# Binder edits against a DUF86 domain-containing protein

The target was a DUF86 domain-containing protein from a Gammaproteobacteria bacterium.

Target sequence: MQGALKWLERSHTQCQLINLKSKLSDDDFDKLENLTSRFARVTDLLINKMYRAIDLVEFKQPGSLIDTINNAEKKQLIDSVEQARTLKDIRNEIAHEYILEDQLAMFNEVLEQTSQLITLSKKAISYSEQYTG

Starting binder, a 73-residue minibinder: SIEEALERYVERLAQDAKRNLEEIFAEAEAAEEALGPLTEEEKEEEREMLRLAKRMVRNNGPRVLPRLRRAAQ

A model of the two together, with the target as the first chain:
């Protein structure tokens, strides 16, 4: 997970100066595509795997995604269930090949949420260190 | 001896927990639409995540096992 997070941080930095309201160069598009791919990967690693592994070690019953997100909120790994739901909604948009006219909206949502995903990922890594002795 | 029996029981529970962890990850991935073919970078990150999760379970085996044993039984 730390490696995927490093690549996400790098892509985020590369995209911070891109103006989505102007014509995007091929390089700008490539950078945004890398960012969205890495965002979706880190979201899955965090919610589908890291949170589930933490639940398992803490004797939580394997449950639905909603149960996993509720448990993460109780542990203060996320501030609210809605925070995690927003990330999953964007991840699902990325997984579906969207019509070109929606692509800029997706890039904007990813840019707006990447800092939070990084923060949550670092918090989960730090939390998991109590189990990696 | 009683101690030897307990050690074998804990080892068995830890092995079952490791097996169940892989199934839990596979079920979570199957429940969602795939992100497409993984790059070599992404494959390595998946392997690292699984190694980390297995280490967490191994280090804490007795605390994990009641939940995993129900699924394995």
């Amino acid at each position: 997970m730390q490696g995927a997070l490093k690549w996400l941080e790098r892509s985020h930095t590369q995209c911070q100066l891109i103006n989505l309201k102007s014509k995007l160069s091929d390089d700008d598009f490539d950078k945004l595509e890398n960012l969205t791919s890495r965002f979706a990967r880190v979201t899955d690693l965090l919610i589908n795997k890291m949170y589930r592994a933490i639940d398992l070690v803490e004797f939580k019953q394997p449950g639905s995604l909603i149960d996993t997100i509720n448990n993460a909120e109780k542990k203060q790994l996320i501030d609210s269930v809605e925070q995690a739901r927003t990330l999953k909604d964007i991840r699902n948009e990325i997984a579906h090949e969207y019509i070109l006219e929606d692509q800029l909206a997706m890039f904007n949502e990813v840019l707006e949420q990447t800092s939070q995903l990084i923060t949550l990922s670092k918090k989960a890594i730090s939390y998991s260190e109590q189990y990696t002795g | 001896s009683i101690e030897e029996a307990l050690e074998r029981y804990v080892e068995r529970l830890a092995q079952d927990a490791k097996r169940n962890l892989e199934e839990i990850f596979a079920e979570a991935e199957a429940a969602e639409e795939a992100l497409g073919p993984l790059t070599e970078e992404e494959k390595e990150e998946e392997r690292e995540m699984l190694r980390l999760a297995k280490r967490m379970v191994r280090n804490n085996g007795p605390r994990v096992l009641p939940r995993l044993r129900r699924a394995a039984q």

Every structure and every shift in binding described here was computed, not measured.

## Trial 1: E46Q + M49K + M56Y

Here is the call for E46Q + M49K + M56Y, tried together on the starting binder: predicted binding was down. All three positions lie on the binder's second helix. The first swap removed a negative charge, the second put a positive charge in place of a nonpolar side chain, and the third exchanged methionine for a larger aromatic ring. Neither the starting binder nor the variant could be placed on the target with any confidence, so the contacts do not explain the loss, nor do they show which swap mattered. The starting binder remained the current lead.

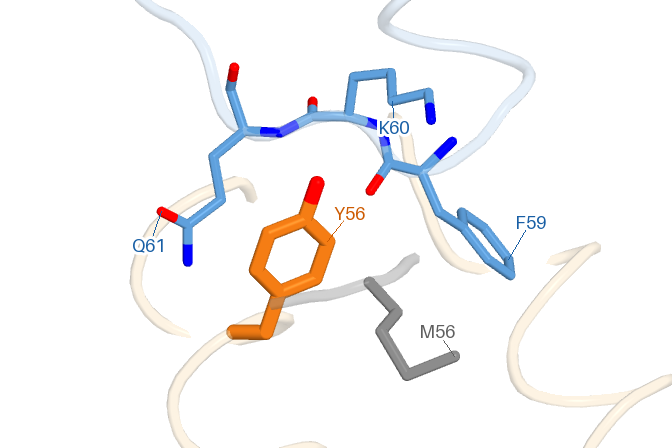
Close-up of M56Y, with the old binder laid onto the new pose and target residues F59, K60 and Q61 drawn; the old side chain is gray, the new one orange and the target's residues blue. Each close-up shows one of several predicted models, with close polar atoms joined by dashes; the text counts only contacts that most of the models share.

## Trial 2: E41D + E42P + R67E

For E41D + E42P + R67E, binding to the target was predicted to be lower. These positions are also on the second helix, the first two near its beginning and the third near its end. E41D kept the negative charge on a shorter side chain, while R67E reversed a charge. E42P may have done harm, since proline fits poorly within a helix, but the three swaps came together and no dependable pose existed before or after. The starting binder was kept again.

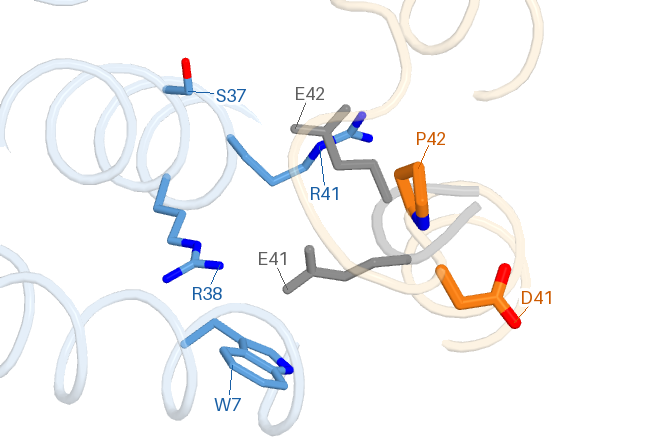
Close-up of E42P and E41D, with target residues W7, S37, R38 and R41 drawn.

## Trial 3: V57A

My read on V57A, a single swap in the later part of the second helix, was probably a gain in affinity, and a large one by prediction. The starting binder had no trustworthy placement, so its V57 could not be assigned a contact. In the variant, the binder's A57 sat against the target's V57, two small nonpolar side chains together. The smaller alanine perhaps let the helix lie closer to the target at this point. V57A was carried forward, and the variant became the current lead.

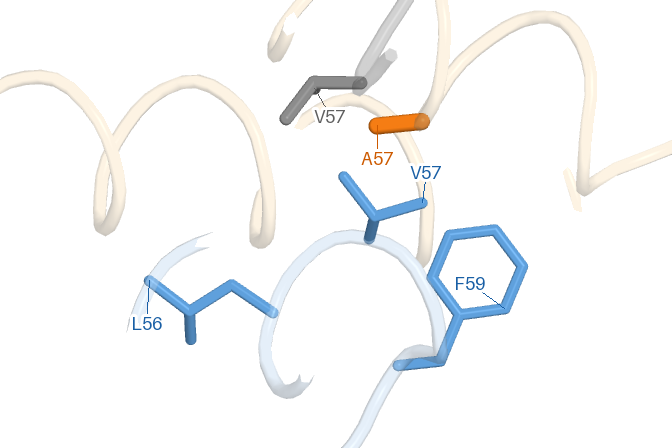
Close-up of V57A, with target residues L56, V57 and F59 drawn.

## Trial 4: N20A + A53G + A57Q

Here is the call for N20A + A53G + A57Q: predicted binding was down, and by a wide margin. In the current lead, the binder's N20, on the first helix, lay against the target's L56 and P62. On the second helix, the binder's A53 made only marginal contact with the target's A53 and V57, and its A57 rested on the target's V57. The variant lost its reliable pose, and all of these contacts with it. Glutamine is longer and more polar than alanine, which may have suited the nonpolar contact at V57 badly, but the trial cannot separate its effect from the other two. None of the swaps was kept.

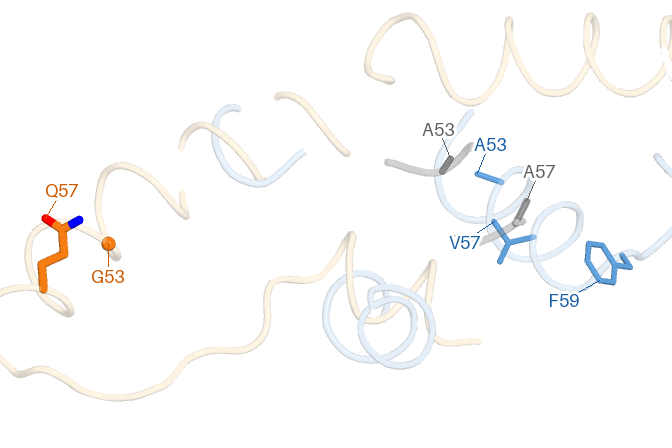
Close-up of A57Q and A53G, with the variant laid onto the earlier design's pose and target residues A53, V57 and F59 drawn.

## Trial 5: A14V + E32A + E42Q

For A14V + E32A + E42Q, binding to the target was predicted to be higher. On the first helix, A14 had touched the target's F59, and V14 still did. Further along that helix, E32 had formed a salt bridge with the target's K49; A32 gave this up for slight contact with R41, D44 and R91. At the start of the second helix, E42 had packed against the target's R41 and paired with its charge. Q42 kept the packing, lost the salt bridge and gained a hydrogen bond to R41 from its own backbone. Nearby, the binder's E46 came to rest on R41, while the side chain of E45 lost a hydrogen bond to the backbone of the target's Q2.

Valine offers F59 more nonpolar surface than alanine does, a possible source of the gain, though the trial did not isolate it. All three swaps joined V57A in the current lead.

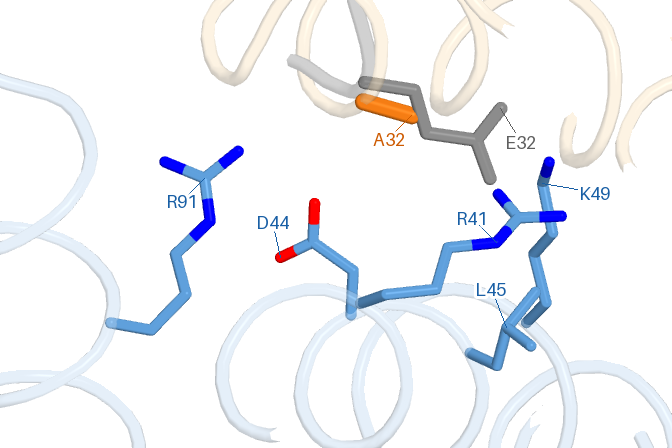
Close-up of E32A, with target residues R41, D44, L45, K49 and R91 drawn.

## Trial 6: A31I

My read on A31I was probably a loss in affinity, with the predicted drop a large one. A31 sits late in the first helix, where its backbone had made a hydrogen bond to the target's R91. With isoleucine there, the confident pose disappeared and so did that contact. The likeliest reason is size: the bulkier side chain may not have fitted where the helix ran close to the target. A31 was retained.

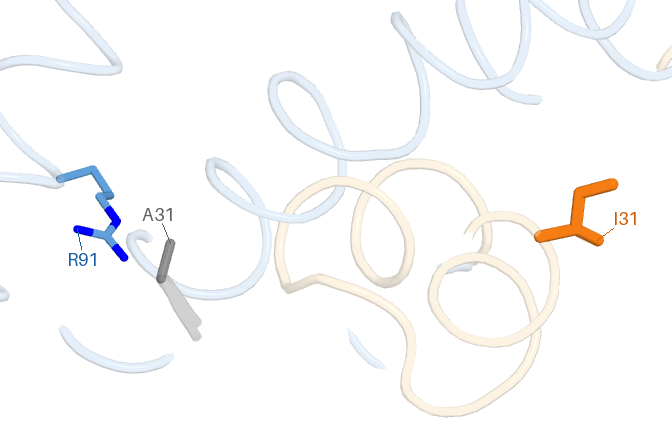
Close-up of A31I, with the variant laid onto the earlier design's pose and target residue R91 drawn.

## Trial 7: M49F

Here is the call for M49F: predicted binding was flat. On the second helix, M49 had packed against the target's M1 and L45. F49 stayed on M1 but exchanged L45 for K49 and M50. Around it, the binder's L38 gained contact with R41, while Q42 lost both its packing and its backbone hydrogen bond there, and E45 no longer packed on M1. Both side chains are large and nonpolar, which may be why one could stand in for the other. The current lead kept its methionine.

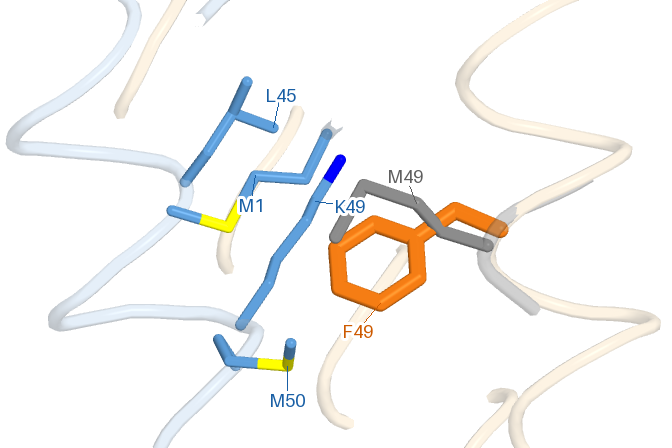
Close-up of M49F, with target residues M1, L45, K49 and M50 drawn.

## Trial 8: E45D

For E45D, binding to the target was predicted to be steady. The side chain of E45, on the second helix, had formed hydrogen bonds to the backbone of the target's M1, G3 and A4, and had packed on M1 and G3. D45 held no lasting contact, as might be expected of a shorter side chain with the same charge. Contacts with the target's R41 were also rearranged: Q42 and E46 lost theirs, while L35 packed there and the backbones of A32 and G36 formed hydrogen bonds to it. These gains may have offset the losses. E45 stayed in the current lead.

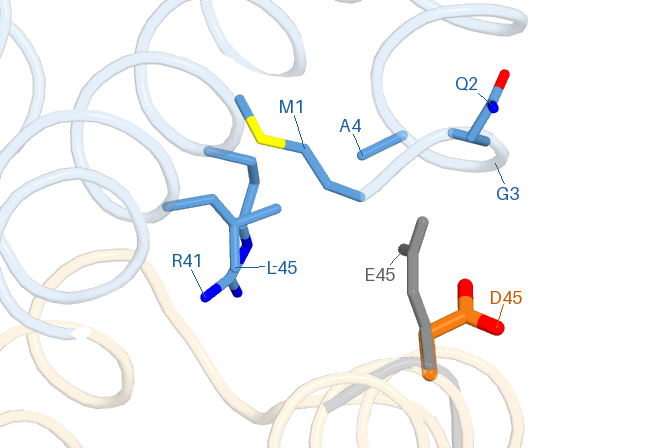
Close-up of E45D, with target residues M1, Q2, G3, A4, R41 and L45 drawn.

## Trial 9: I24Y + G61L + V64I

My read on I24Y + G61L + V64I was probably a loss in affinity, again a large one by prediction. I24, on the first helix, had packed on the target's R52 and L56. On the second, V64 had packed on F59, and G61 had only brushed against it. No reliable pose survived the three swaps. Each added bulk at or near the contact surface, which may have crowded it, but their separate shares are unknown. The current lead was unchanged.

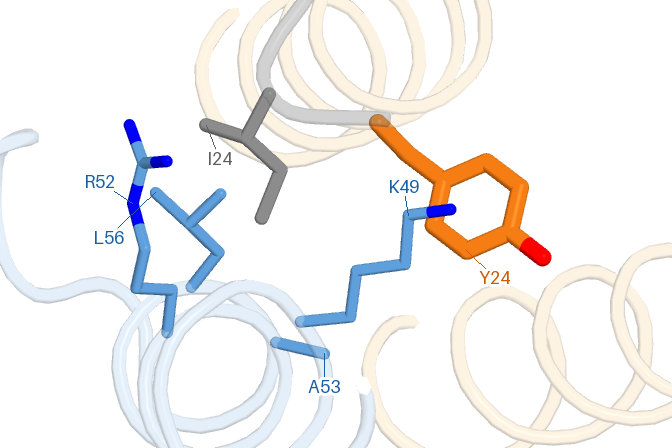
Close-up of I24Y, with the variant laid onto the earlier design's pose and target residues K49, R52, A53 and L56 drawn.

## Trial 10: A32E

Here is the call for A32E, which restored the starting residue on the first helix: predicted binding was flat. A32 had made only slight contact with the target's R41, D44 and R91. E32 formed a salt bridge with K49, as opposite charges can, but the binder's E46 lost its packing on R41. The new charge pair may have brought little net benefit for that reason. Alanine stayed at position 32.

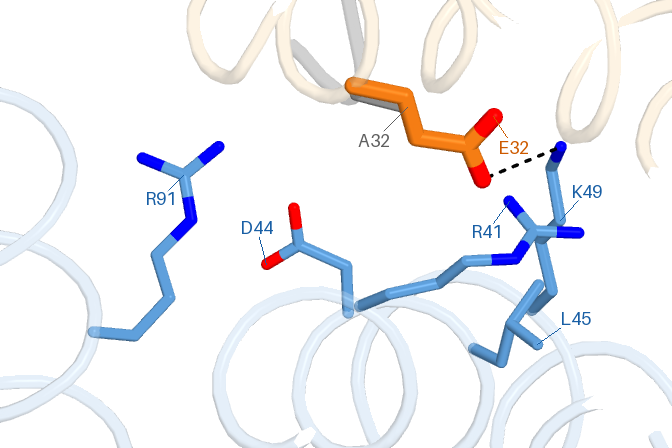
Close-up of A32E, with target residues R41, D44, L45, K49 and R91 drawn.

## Trial 11: E45Y

For E45Y, binding to the target was predicted to be far lower. As before, the current lead's E45 used its side chain to hydrogen-bond to the backbone of M1, G3 and A4 on the target, and packed on M1 and G3. With tyrosine, the confident pose was gone. Loss of the glutamate's contacts alone seems an insufficient reason, since D45 had lost them too without a predicted penalty. The bulk of the aromatic ring is a more likely cause. E45 was kept.

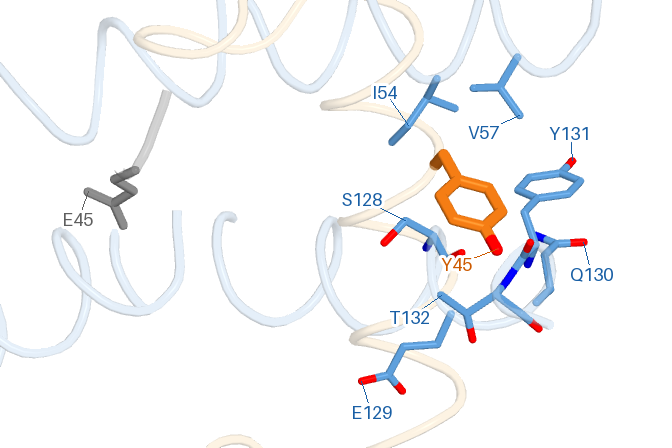
Close-up of E45Y, with the variant laid onto the earlier design's pose and target residues I54, V57, S128, E129, Q130, Y131 and T132 drawn.

## Trial 12: Q42E

My read on Q42E, another return to a starting residue, was probably no real difference in affinity. Near the start of the second helix, Q42 had packed on the target's R41 and made a hydrogen bond to it from its backbone. E42 preserved both contacts and added a salt bridge with R41. The extra charge pairing was chemically sensible, yet it brought no predicted gain, perhaps because the arginine was already well engaged. Q42 remained in the current lead.

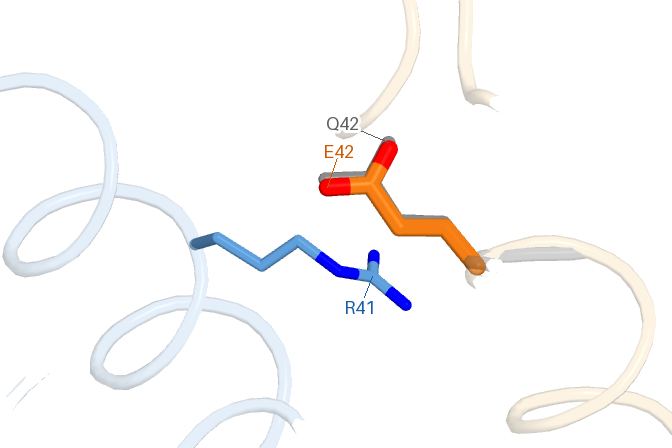
Close-up of Q42E, with target residue R41 drawn.

## Trial 13: I24V + A28G + M49F

Here is the call for I24V + A28G + M49F: predicted binding was flat. On the first helix, V24 kept the contacts of I24 with the target's R52 and L56, while G28 touched K49 more lightly than A28 had. On the second, F49 moved from M1 and L45 to M50. Q42 also lost its backbone hydrogen bond to R41, and E45 its packing on M1 and G3. The preserved nonpolar contact at position 24 may have helped to hold the pose, though the combined result could hide small opposing effects. No swap was adopted.

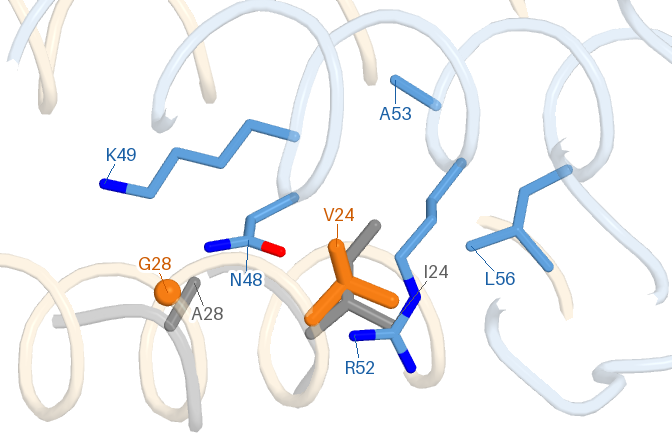
Close-up of I24V and A28G, with target residues N48, K49, R52, A53 and L56 drawn.

## Trial 14: I24V

For I24V alone, binding to the target was predicted to be steady. V24 packed on the target's R52 and L56, just as I24 had. Valine is slightly smaller but equally nonpolar, a plausible reason for the close match. The current lead kept its isoleucine.

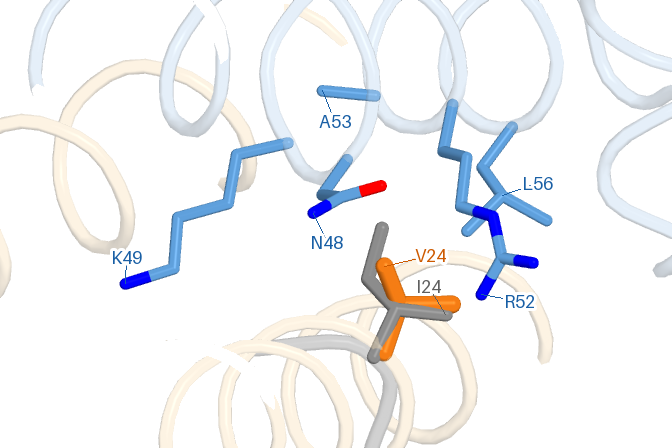
Close-up of I24V, with target residues N48, K49, R52, A53 and L56 drawn.

## Trial 15: A31I + A57K + N59P

My read on A31I + A57K + N59P was probably a loss in affinity, and the predicted fall was large. The current lead had a backbone hydrogen bond from A31 to the target's R91, packing of A57 on V57, and a hydrogen bond from the side chain of N59 to the backbone of Y131. All vanished with the confident pose. A31I had been enough to cause such a loss by itself, so the added harm from A57K or N59P, if any, could not be judged. All three original residues were retained.

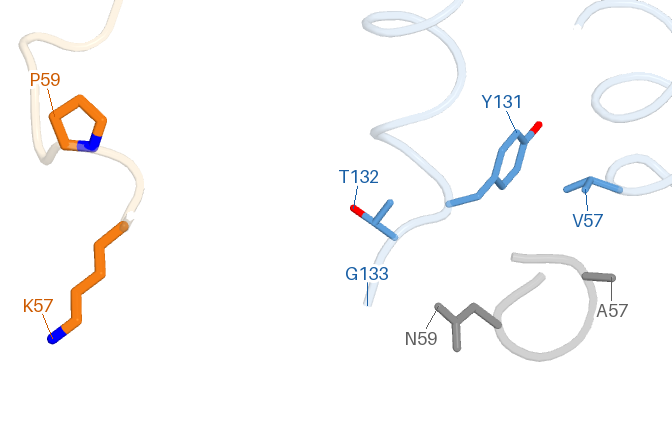
Close-up of N59P and A57K, with the variant laid onto the earlier design's pose and target residues V57, Y131, T132 and G133 drawn.

## Trial 16: N60M

Here is the call for N60M: predicted binding was down. Toward the end of the second helix, the side chain of N60 had hydrogen-bonded to the backbone of the target's V57 while packing on F59 and Y131. M60 packed on all three residues but could not replace the hydrogen bond, a likely reason for the loss. Elsewhere, the binder's I24 lost its contact with L56, and A57 its contact with V57. N60 was kept.

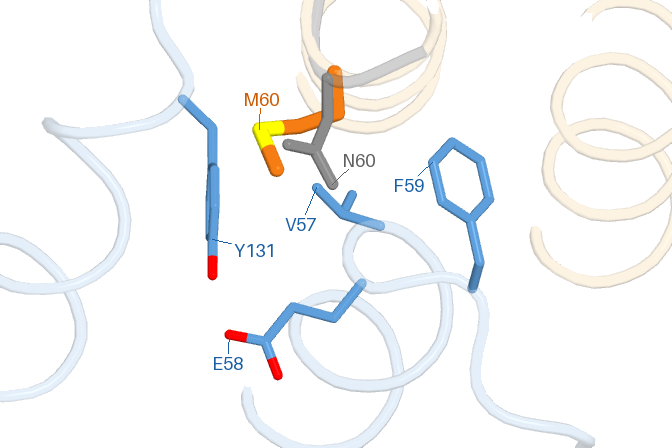
Close-up of N60M, with target residues V57, E58, F59 and Y131 drawn.

## The final design

The best design overall was the one reached in trial 5, carrying V57A + A14V + E32A + E42Q. It was predicted to bind far better than the starting binder, with a confidently modelled interface.

Final binder sequence: SIEEALERYVERLVQDAKRNLEEIFAEAEAAAEALGPLTEEQKEEEREMLRLAKRMARNNGPRVLPRLRRAAQ

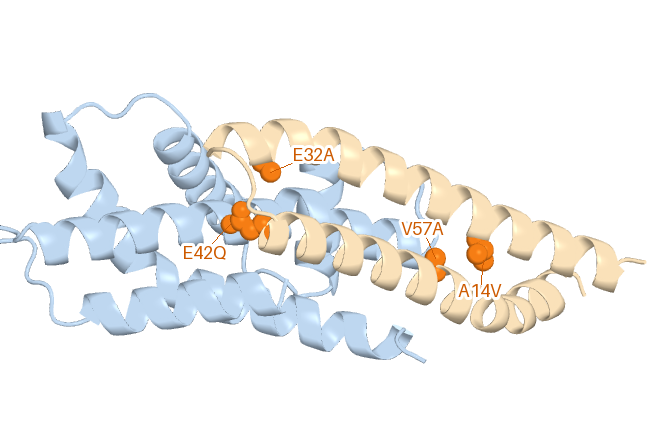
The whole final complex, with the target in pale blue, the binder in pale orange and the side chains that differ from the start shown as orange spheres.

## What this target wants from a binder

The predictions favor two helices that meet the target through modest nonpolar side chains, with polar groups placed where they can reach its backbone or its charged residues.

The nonpolar contact centers on the target's L56, V57 and F59. In the final model, L13, V14, A17 and V64 of the binder packed on F59, and I24 on L56 and R52. Isoleucine and valine were interchangeable at position 24; tyrosine appeared only in a failed combination. Position 57 favored alanine over valine, and glutamine and lysine there also came only within failed combinations. Valine at 14 arrived with a gain that it shared with two other swaps. Position 49 accepted methionine or phenylalanine near the target's M1, whereas lysine was tried only in a losing group.

Close approach calls for small residues. Alanine at 31 is the clearest case, since isoleucine alone cost the confident pose. At position 45, glutamate and aspartate were predicted to serve equally well, but tyrosine was not tolerated.

Among the polar positions, N60 merits protection: its side chain reached the backbone of V57, and methionine was predicted to be worse. N59 and R63 made similar side-chain contacts with the backbone of Y131 and Q130, though N59 was changed only in a combination and R63 never.

The target's R41, K49 and R52 offer positive charge, and the final model paired E46 with the first two and E27 with the third. More acid is not automatically better, however: glutamate at 32 or 42 added a salt bridge without a predicted gain. The predictions therefore favor keeping the close-packed positions small, matching nonpolar surface with nonpolar side chains, and avoiding bulk at 31 and 45.